Antibody recognition of a helix-turn-helix protein from Pedobacter

The surface covered by this antibody Fv is a compact, helical and strongly charged patch of a helix-turn-helix domain-containing protein from Pedobacter. Helix-turn-helix domains are best known for binding DNA. The structures and the outcomes described here are all computed; none has been tested at the bench.

Target sequence: MGEEMHYQLISERIRLKRIQLEITQEKMAAELKISISTYSKNEKNAKDIPLERFFHIAQLLDFPVEEIISQ

Starting binder, heavy then light chain: VH: QVQLQESGPGLVKPSETLSLTCTVSGGSINRRSLSWIRQPPGKGLEWIGYILNSTRTYYNPSLKSRVTISVDTAKNQFSLNLNSVTAADTAVYYCARGTYKKKKKKGTIQRKRVWGQGTPVTVSS VL: DIVMTQSPLSLPVTPGEPASMSCRSSQSLLDSDGINFLDWYLQKPGQSPQLLIYLGSYRASGVSDRFSGSGSGTNFTLKISRVEAEDVGVYYCMQIMQDPRTFGPGTKVDIK

The two are predicted to dock like this:
Amino acid sequence: MGEEMHYQLISERIRLKRIQLEITQEKMAAELKISISTYSKNEKNAKDIPLERFFHIAQLLDFPVEEIISQ
Amino acid sequence: QVQLQESGPGLVKPSETLSLTCTVSGGSINRRSLSWIRQPPGKGLEWIGYILNSTRTYYNPSLKSRVTISVDTAKNQFSLNLNSVTAADTAVYYCARGTYKKKKKKGTIQRKRVWGQGTPVTVSS
Amino acid sequence: DIVMTQSPLSLPVTPGEPASMSCRSSQSLLDSDGINFLDWYLQKPGQSPQLLIYLGSYRASGVSDRFSGSGSGTNFTLKISRVEAEDVGVYYCMQIMQDPRTFGPGTKVDIK
């Protein structure tokens, strides 16, 4: 229960930061070299993001991992 | 309040480099979308490019070979260099800083974008 | 590049009456997150542009509720419910869906 809410918080943080930077999901997918569908699913379900991709997302957004995962 | 001010020469000779600086006060430039836009006399707006998070640059392809946008975080400034200018580069040049303000209601974001007042640049012999 | 068009290019208005203008894009501005990456700006005479509406329909901070944005995908509308003298200027739409970001040609609003 707490873990699932934490992943939802992570997903929301990634989404809001992306929007704040004026980046579309299409642009994120292109930078990560994955399909738009895959990126969209990952952003909504952060628990399913492969670890290497998670760090790449954080780097693209210049969003410190510590801030993304903090409770 | 966040304020942006463009500075640089108003007259540049053809074939030379146009160099402009945007000084930001009342807010940080870190982790922001920082843009340059121009408006030729009597015409509409043209996006030149932007820099994200002081590191990633995106330029209008029509200008990409001639344009550089850079950041000096210590001075809270960002800059535009446009090489090899011609009369077609005569315009008012604007800098802009994007951000979102979190509203009182949780989970909502309100976009704020602040523009400088603009600085006219003429390219002439 | 995404081509933006606006109509009308010139819009004479009468204070106290409603006004409406449109913006169209050559490609959809709706991303897979269901967000329309379109902004509206007003450039008053002698001033820099100011943000009115972002992401298709949200009013920017300090913007009167007389302004509303609507539409989705490729077709967007800006409405002024009751025109005032200070609304004079050029209204630009701008897409941020795809780089390069592009502006429409503007709708010039003048008092009749």

Residues are numbered sequentially along each chain, not by an antibody scheme. The target's first contact helix supplied Arg15, Leu16, Arg18, Ile19, Gln20 and Leu21, and the loop after it supplied Glu22, Ile23 and Thr24. Gln25 and Lys27 opened the next helix, while Leu60, Leu61, Asp62, Pro64 and Glu67 formed a separate edge. In the starting model the heavy chain reached that edge through Arg31 and Asn53, and placed Arg111 and Arg113 against Glu22. The light chain set Asp31 and Asp33 against Arg18 and Gln25. At each step below, changes were made to the best design so far, called the parent.

Step 1. Two changes were made together: heavy p.Tyr100Pro and light p.Phe37Met. Heavy Tyr100 had lain against the target's Ile19 and Gln20 and hydrogen-bonded to the backbone of Ile19; light Phe37 had covered Ile23 and Thr24. With both changes, the interface with the target was predicted to become much weaker, and the parent was kept. The model could no longer place the binder reliably, so no new contacts can be described. Proline lacks tyrosine's hydroxyl and aromatic ring, which may have contributed, but the two changes cannot be separated.

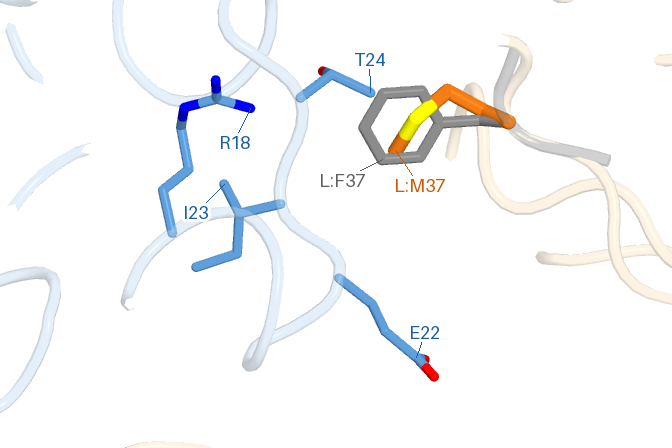
Close-up of light p.Phe37Met, with the old side chain in gray, the new one in orange and target residues Arg18, Glu22, Ile23 and Thr24 in blue. Each close-up shows one of several predicted models, with close polar atoms joined by dashes; the description keeps to bonds found in a majority of the models.

Step 2. Light p.Phe37Arg was tried alone, again replacing the ring that covered the target's Ile23 and Thr24. In silico, the variant's affinity improved over the parent, and the change was carried forward. The new arginine sat near the target's Arg18, a like charge that should not help by itself. Light Asp31 gained contact with Gln25, while light Asp33 lost its salt bridge with Arg15 and heavy Tyr100 its hydrogen bond to Ile19. These contacts do not explain the gain.

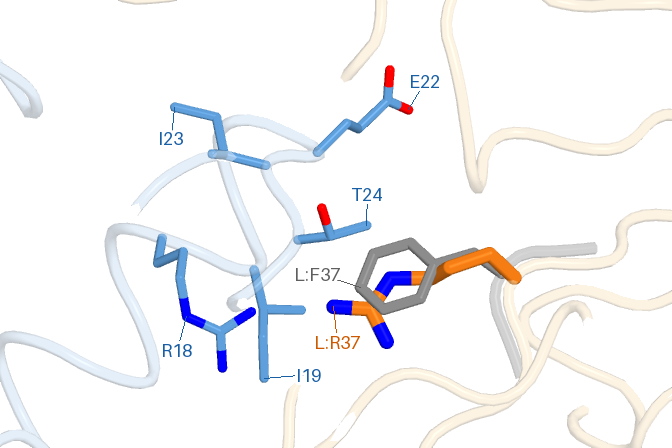
Close-up of light p.Phe37Arg beside target residues Arg18, Ile19, Glu22, Ile23 and Thr24.

Step 3. Heavy p.Arg111Ile removed a side chain that had lain against the target's Glu22 and formed a salt bridge with it. The variant's predicted grip on the target was no tighter or looser than before, so the parent stayed. Ile111 only grazed Ile19, and light Arg37 now touched Thr24. Other arginines of the binder lie near Glu22, which may be why the loss of one was tolerated.

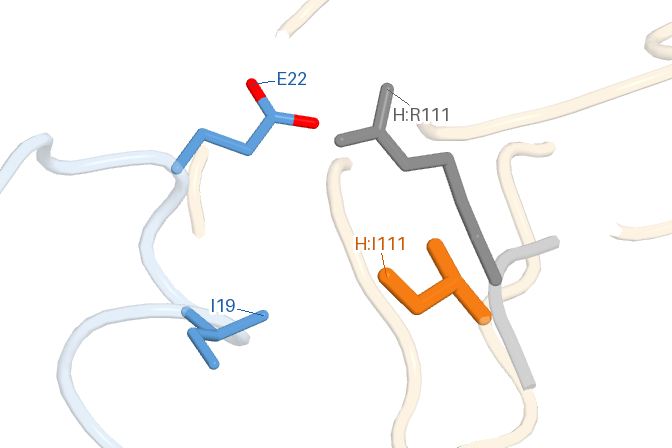
Close-up of heavy p.Arg111Ile beside target residues Ile19 and Glu22.

Step 4. Heavy p.Asn53Val and light p.Asp33Trp were introduced together. Heavy Asn53 had touched the target's Asp62. Light Asp33 had formed a salt bridge with Arg18 and rested against Gln25, to which its backbone also hydrogen-bonded. The pair was predicted to leave the binder's hold on the target much looser than the parent's, and neither change was kept. No dependable placement came out of the model. Exchanging an acid for a large, uncharged ring beside Arg18 is a plausible cause, though the valine may share the blame.

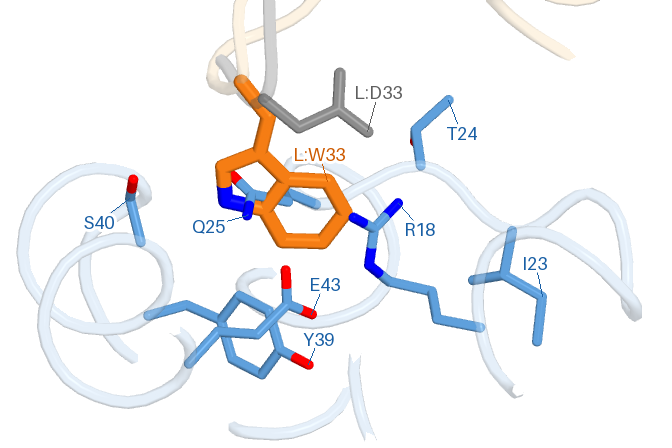
Close-up of light p.Asp33Trp, laid onto the earlier design's pose, beside target residues Arg18, Ile23, Thr24, Gln25, Tyr39, Ser40 and Glu43.

Step 5. Heavy p.Tyr100Leu was combined with light p.Arg37Trp. Tyr100 had covered the target's Ile19 and Gln20, and Arg37 had stood near the like-charged Arg18. The prediction flagged the pair as probably indistinguishable from the parent, which was retained. Leu100 kept only Gln20, whereas Trp37 spread over Ile19, Glu22, Ile23 and Thr24, and light Asp33 regained its salt bridge with Arg15. The added contact may have offset what the leucine gave up, but the pair does not show each change's share.

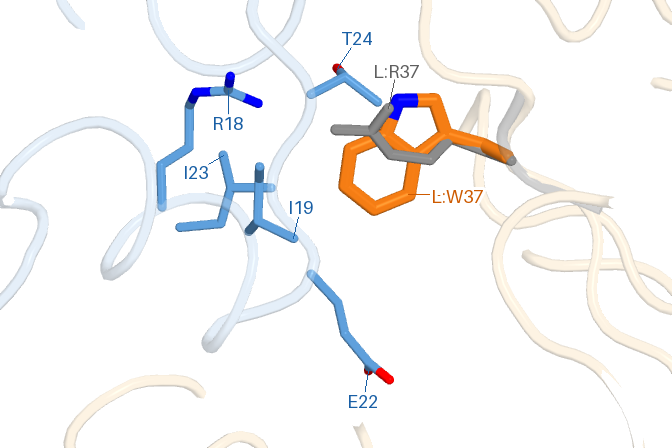
Close-up of light p.Arg37Trp beside target residues Arg18, Ile19, Glu22, Ile23 and Thr24.

Step 6. Heavy p.Arg31Ser shortened a side chain that had rested on the target's Pro64 and paired with Glu67, while also lying near the like-charged Lys17. The predicted effect on binding was neutral, and the arginine stayed in the parent. Ser31 made only slight contact with Lys17, Gln20 and Leu21. Relief from the repulsion of Lys17 may have balanced the lost salt bridge.

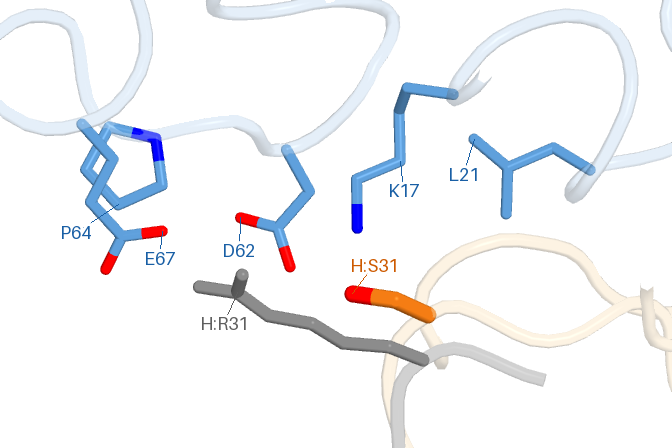
Close-up of heavy p.Arg31Ser beside target residues Lys17, Leu21, Asp62, Pro64 and Glu67.

Step 7. Light p.Asp31Asn replaced an acid with its uncharged amide, a side chain of nearly the same size. Asp31 had formed a salt bridge with the target's Arg18, touched Thr24 and Gln25, and hydrogen-bonded to the backbone of Gln25 and Glu26. With asparagine, the interface was predicted to become much weaker, and the parent was kept. The model gave no trustworthy arrangement from which to read new contacts. Since size hardly changed, the lost negative charge opposite Arg18 is the likeliest reason.

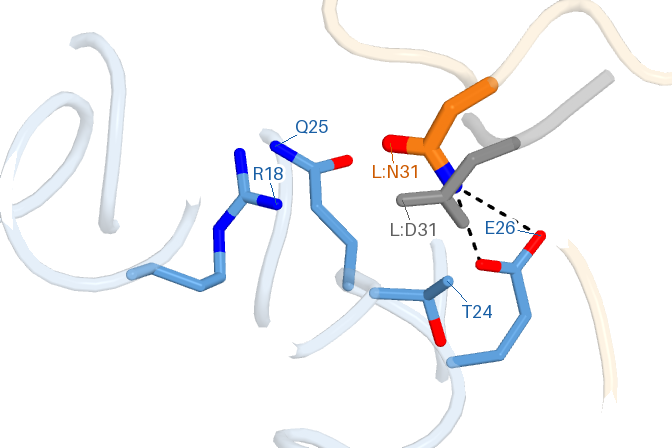
Close-up of light p.Asp31Asn beside target residues Arg18, Thr24, Gln25 and Glu26.

Step 8. Heavy p.Gly107Glu put an acidic side chain where glycine had only brushed the target's Glu12 and Arg15. In silico, the variant's affinity was on par with the parent's, and glycine was retained. Glu107 also did no more than brush the same two residues. With an acid and a base both close by, the new charge may have found no net advantage.

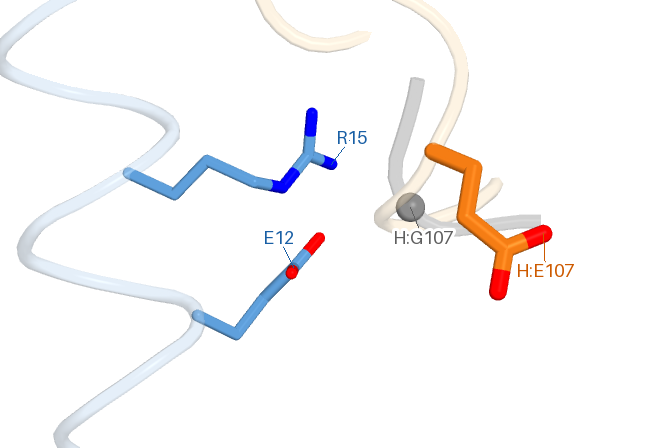
Close-up of heavy p.Gly107Glu beside target residues Glu12 and Arg15.

Step 9. Light p.Ile96Lys exchanged a greasy side chain for a long, positively charged one. In the parent, Ile96 had made only marginal contact with the target's Thr24. The variant's predicted grip on the target was tighter than before, and lysine was carried forward. Lys96 formed a salt bridge with Glu22, and this added charge pairing probably accounts for the improvement.

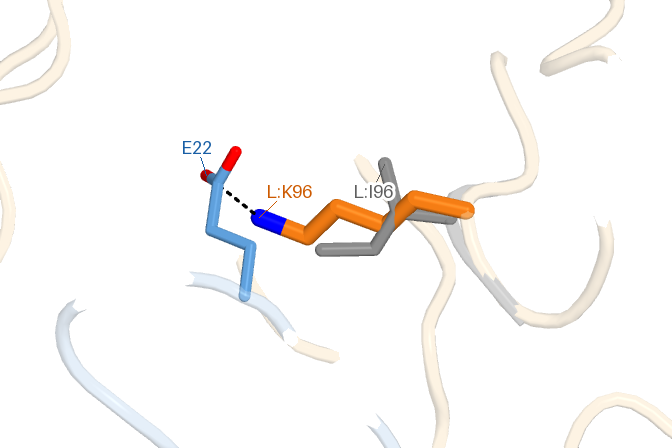
Close-up of light p.Ile96Lys beside target residue Glu22.

Step 10. Light p.Ser32His and light p.Lys96Thr were made together. Ser32 had hydrogen-bonded to the target's Gln25, and Lys96 had paired with Glu22. The two changes were predicted to leave the binder's hold looser than the parent's, so both were dropped. His32 lay against Ile36 and Ser40 instead, while Thr96 merely grazed Thr24. Heavy Ser33 also lost a hydrogen bond to Glu22, and heavy Ile109 its contact with Ile19. Loss of the lysine's charge is a likely contributor, but the histidine's part remains unknown.

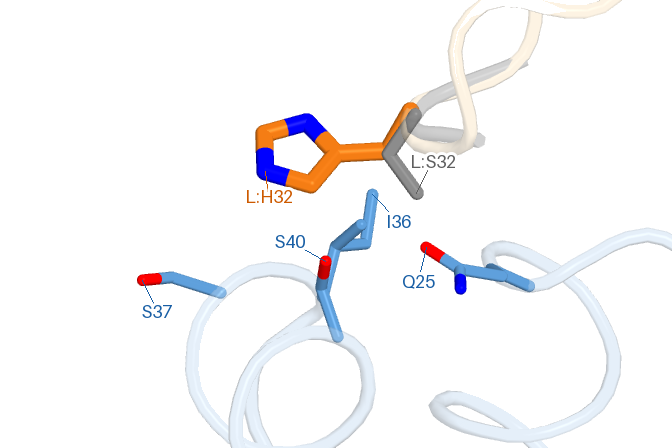
Close-up of light p.Ser32His beside target residues Gln25, Ile36, Ser37 and Ser40.

Step 11. Heavy p.Thr99Gly removed a side chain that had no lasting contact with the target. The variant was flagged as probably indistinguishable from the parent, which remained unchanged. Gly99 came just within reach of the target's Gln20 and Glu22. A residue with so little contact before or after would be expected to matter little.

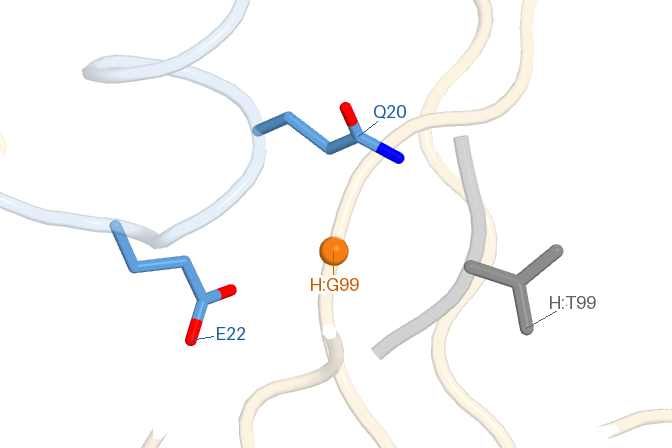
Close-up of heavy p.Thr99Gly, with the old binder laid onto the new pose, beside target residues Gln20 and Glu22.

Step 12. Heavy p.Tyr100Arg was paired with light p.Arg101Val. Tyr100 had covered the target's Ile19 and Gln20, and Arg101 had formed a salt bridge with Glu22. The predicted effect on binding was neutral, and neither change was adopted. Arg100 kept contact with Gln20, Val101 had no stable partner, and heavy Arg31 gained a salt bridge with Asp62. Glu22 still had other basic residues of the binder nearby, which may have cushioned the loss of Arg101.

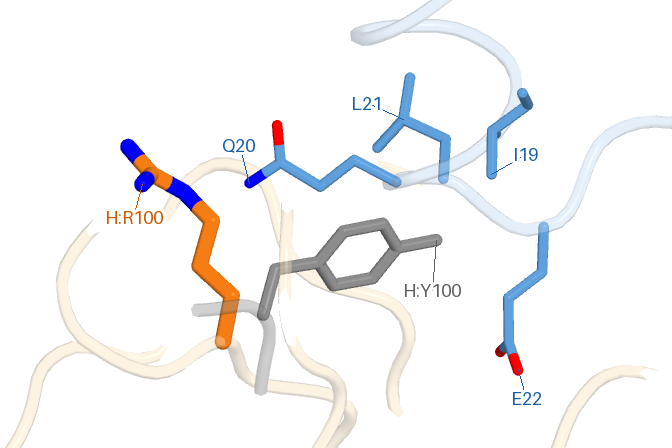
Close-up of heavy p.Tyr100Arg beside target residues Ile19, Gln20, Leu21 and Glu22.

Step 13. Heavy p.Ser33Val was combined with heavy p.Thr99Gly. Ser33 had hydrogen-bonded to the target's Glu22; Thr99 had no lasting contact. The interface was predicted to become stronger, and both changes were carried forward. Val33 lay against Leu21 and Glu22, and heavy Leu52 gained contact with Leu21, while Gly99 again had no steady partner. Because Thr99Gly alone had been neutral in this same parent, the gain points to Ser33Val, alone or in combination, probably through better nonpolar contact with Leu21.

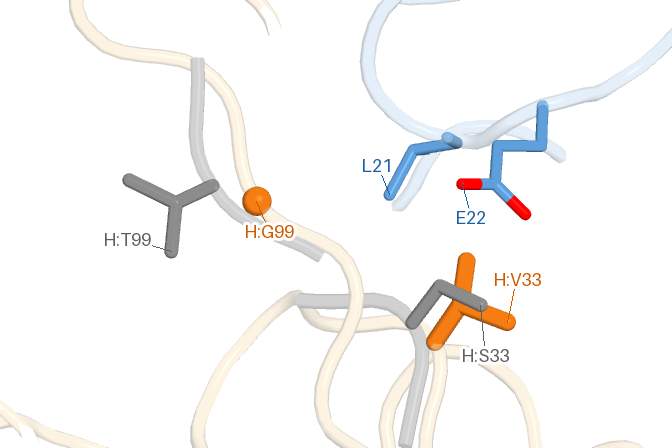
Close-up of heavy p.Ser33Val and heavy p.Thr99Gly beside target residues Leu21 and Glu22.

Step 14. Heavy p.Tyr100Glu replaced the aromatic side chain over the target's Ile19 and Gln20 with an acid. In silico, the variant's affinity was on par with the parent's, and tyrosine was kept. Glu100 held no lasting contact with the target. The surrounding interface apparently made up for this loss, though the contacts do not show how.

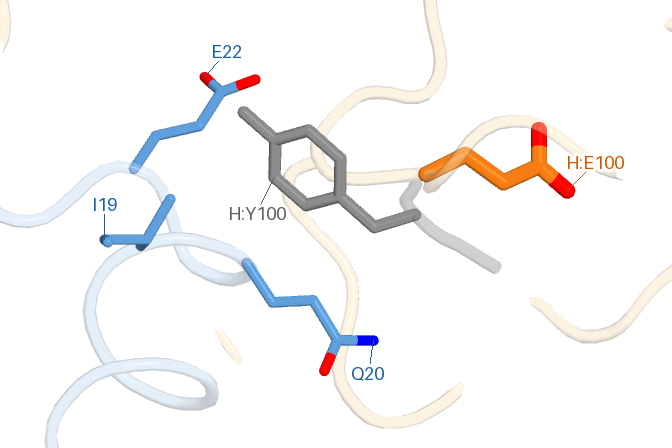
Close-up of heavy p.Tyr100Glu beside target residues Ile19, Gln20 and Glu22.

Step 15. Light p.Arg101Pro removed a side chain that had lain against the target's Glu22 and formed a salt bridge with it. The variant's predicted grip was no tighter or looser than before, and arginine stayed. Pro101 had no steady contact, and heavy Asn53 lost its hydrogen bond to the backbone of Leu61. Light Lys96 and heavy Arg111 and Arg113 still offered positive charge to Glu22, a probable reason for the tolerance.

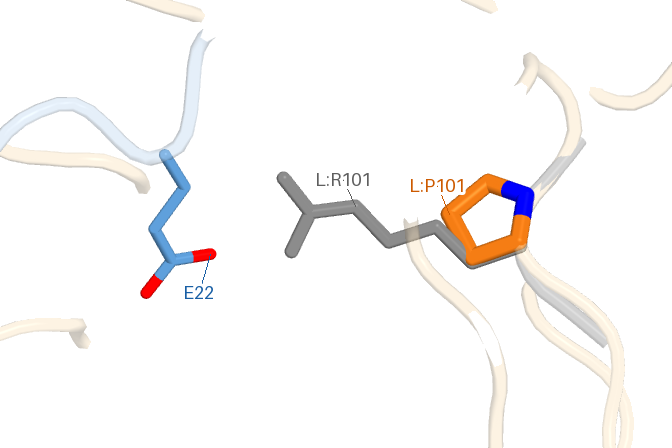
Close-up of light p.Arg101Pro beside target residue Glu22.

The best design was therefore the parent left by step 13, carrying light Phe37Arg and Ile96Lys with heavy Ser33Val and Thr99Gly. Its interface was predicted to be far better than that of the starting binder.

Final binder, heavy then light chain: VH: QVQLQESGPGLVKPSETLSLTCTVSGGSINRRVLSWIRQPPGKGLEWIGYILNSTRTYYNPSLKSRVTISVDTAKNQFSLNLNSVTAADTAVYYCARGGYKKKKKKGTIQRKRVWGQGTPVTVSS VL: DIVMTQSPLSLPVTPGEPASMSCRSSQSLLDSDGINRLDWYLQKPGQSPQLLIYLGSYRASGVSDRFSGSGSGTNFTLKISRVEAEDVGVYYCMQKMQDPRTFGPGTKVDIK

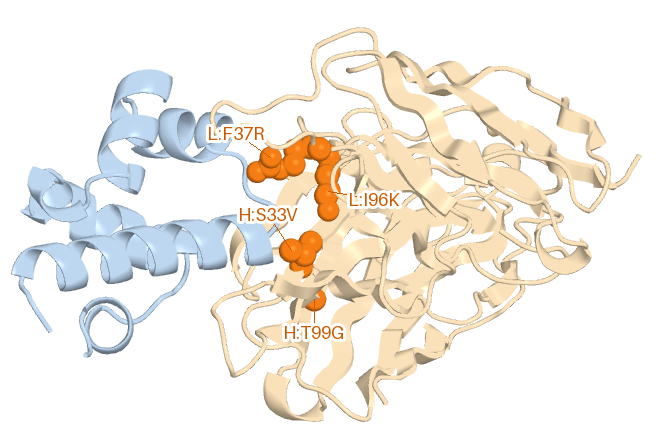
The whole final complex, with the target in pale blue, the binder in pale orange and the side chains that differ from the start as orange spheres.

For this target, the predictions favor a binder that answers charge with opposite charge and covers the nonpolar patch between. Light position 31 should remain an aspartate facing Arg18, since even asparagine was predicted to be very damaging. Light Asp33 probably deserves the same care, although its replacement was tested only alongside another change. Glu22 calls for basic side chains: lysine at light 96 was favored, while heavy Arg111 and light Arg101 could each be replaced without a predicted loss, so no single arginine there seems essential. At heavy 33, a small nonpolar side chain such as valine suits Leu21. Light 37 favored arginine over phenylalanine for reasons the contacts leave open, and tryptophan was level with arginine when paired with a change at heavy 100. Heavy 100 itself tolerated leucine, arginine and glutamate, the first two only in pairs; proline appeared only in a pair that failed badly in prediction. What to avoid most clearly is neutralizing the acid that faces Arg18. Giving up the lysine opposite Glu22 also looks unwise, though that loss was seen only together with a change at light Ser32.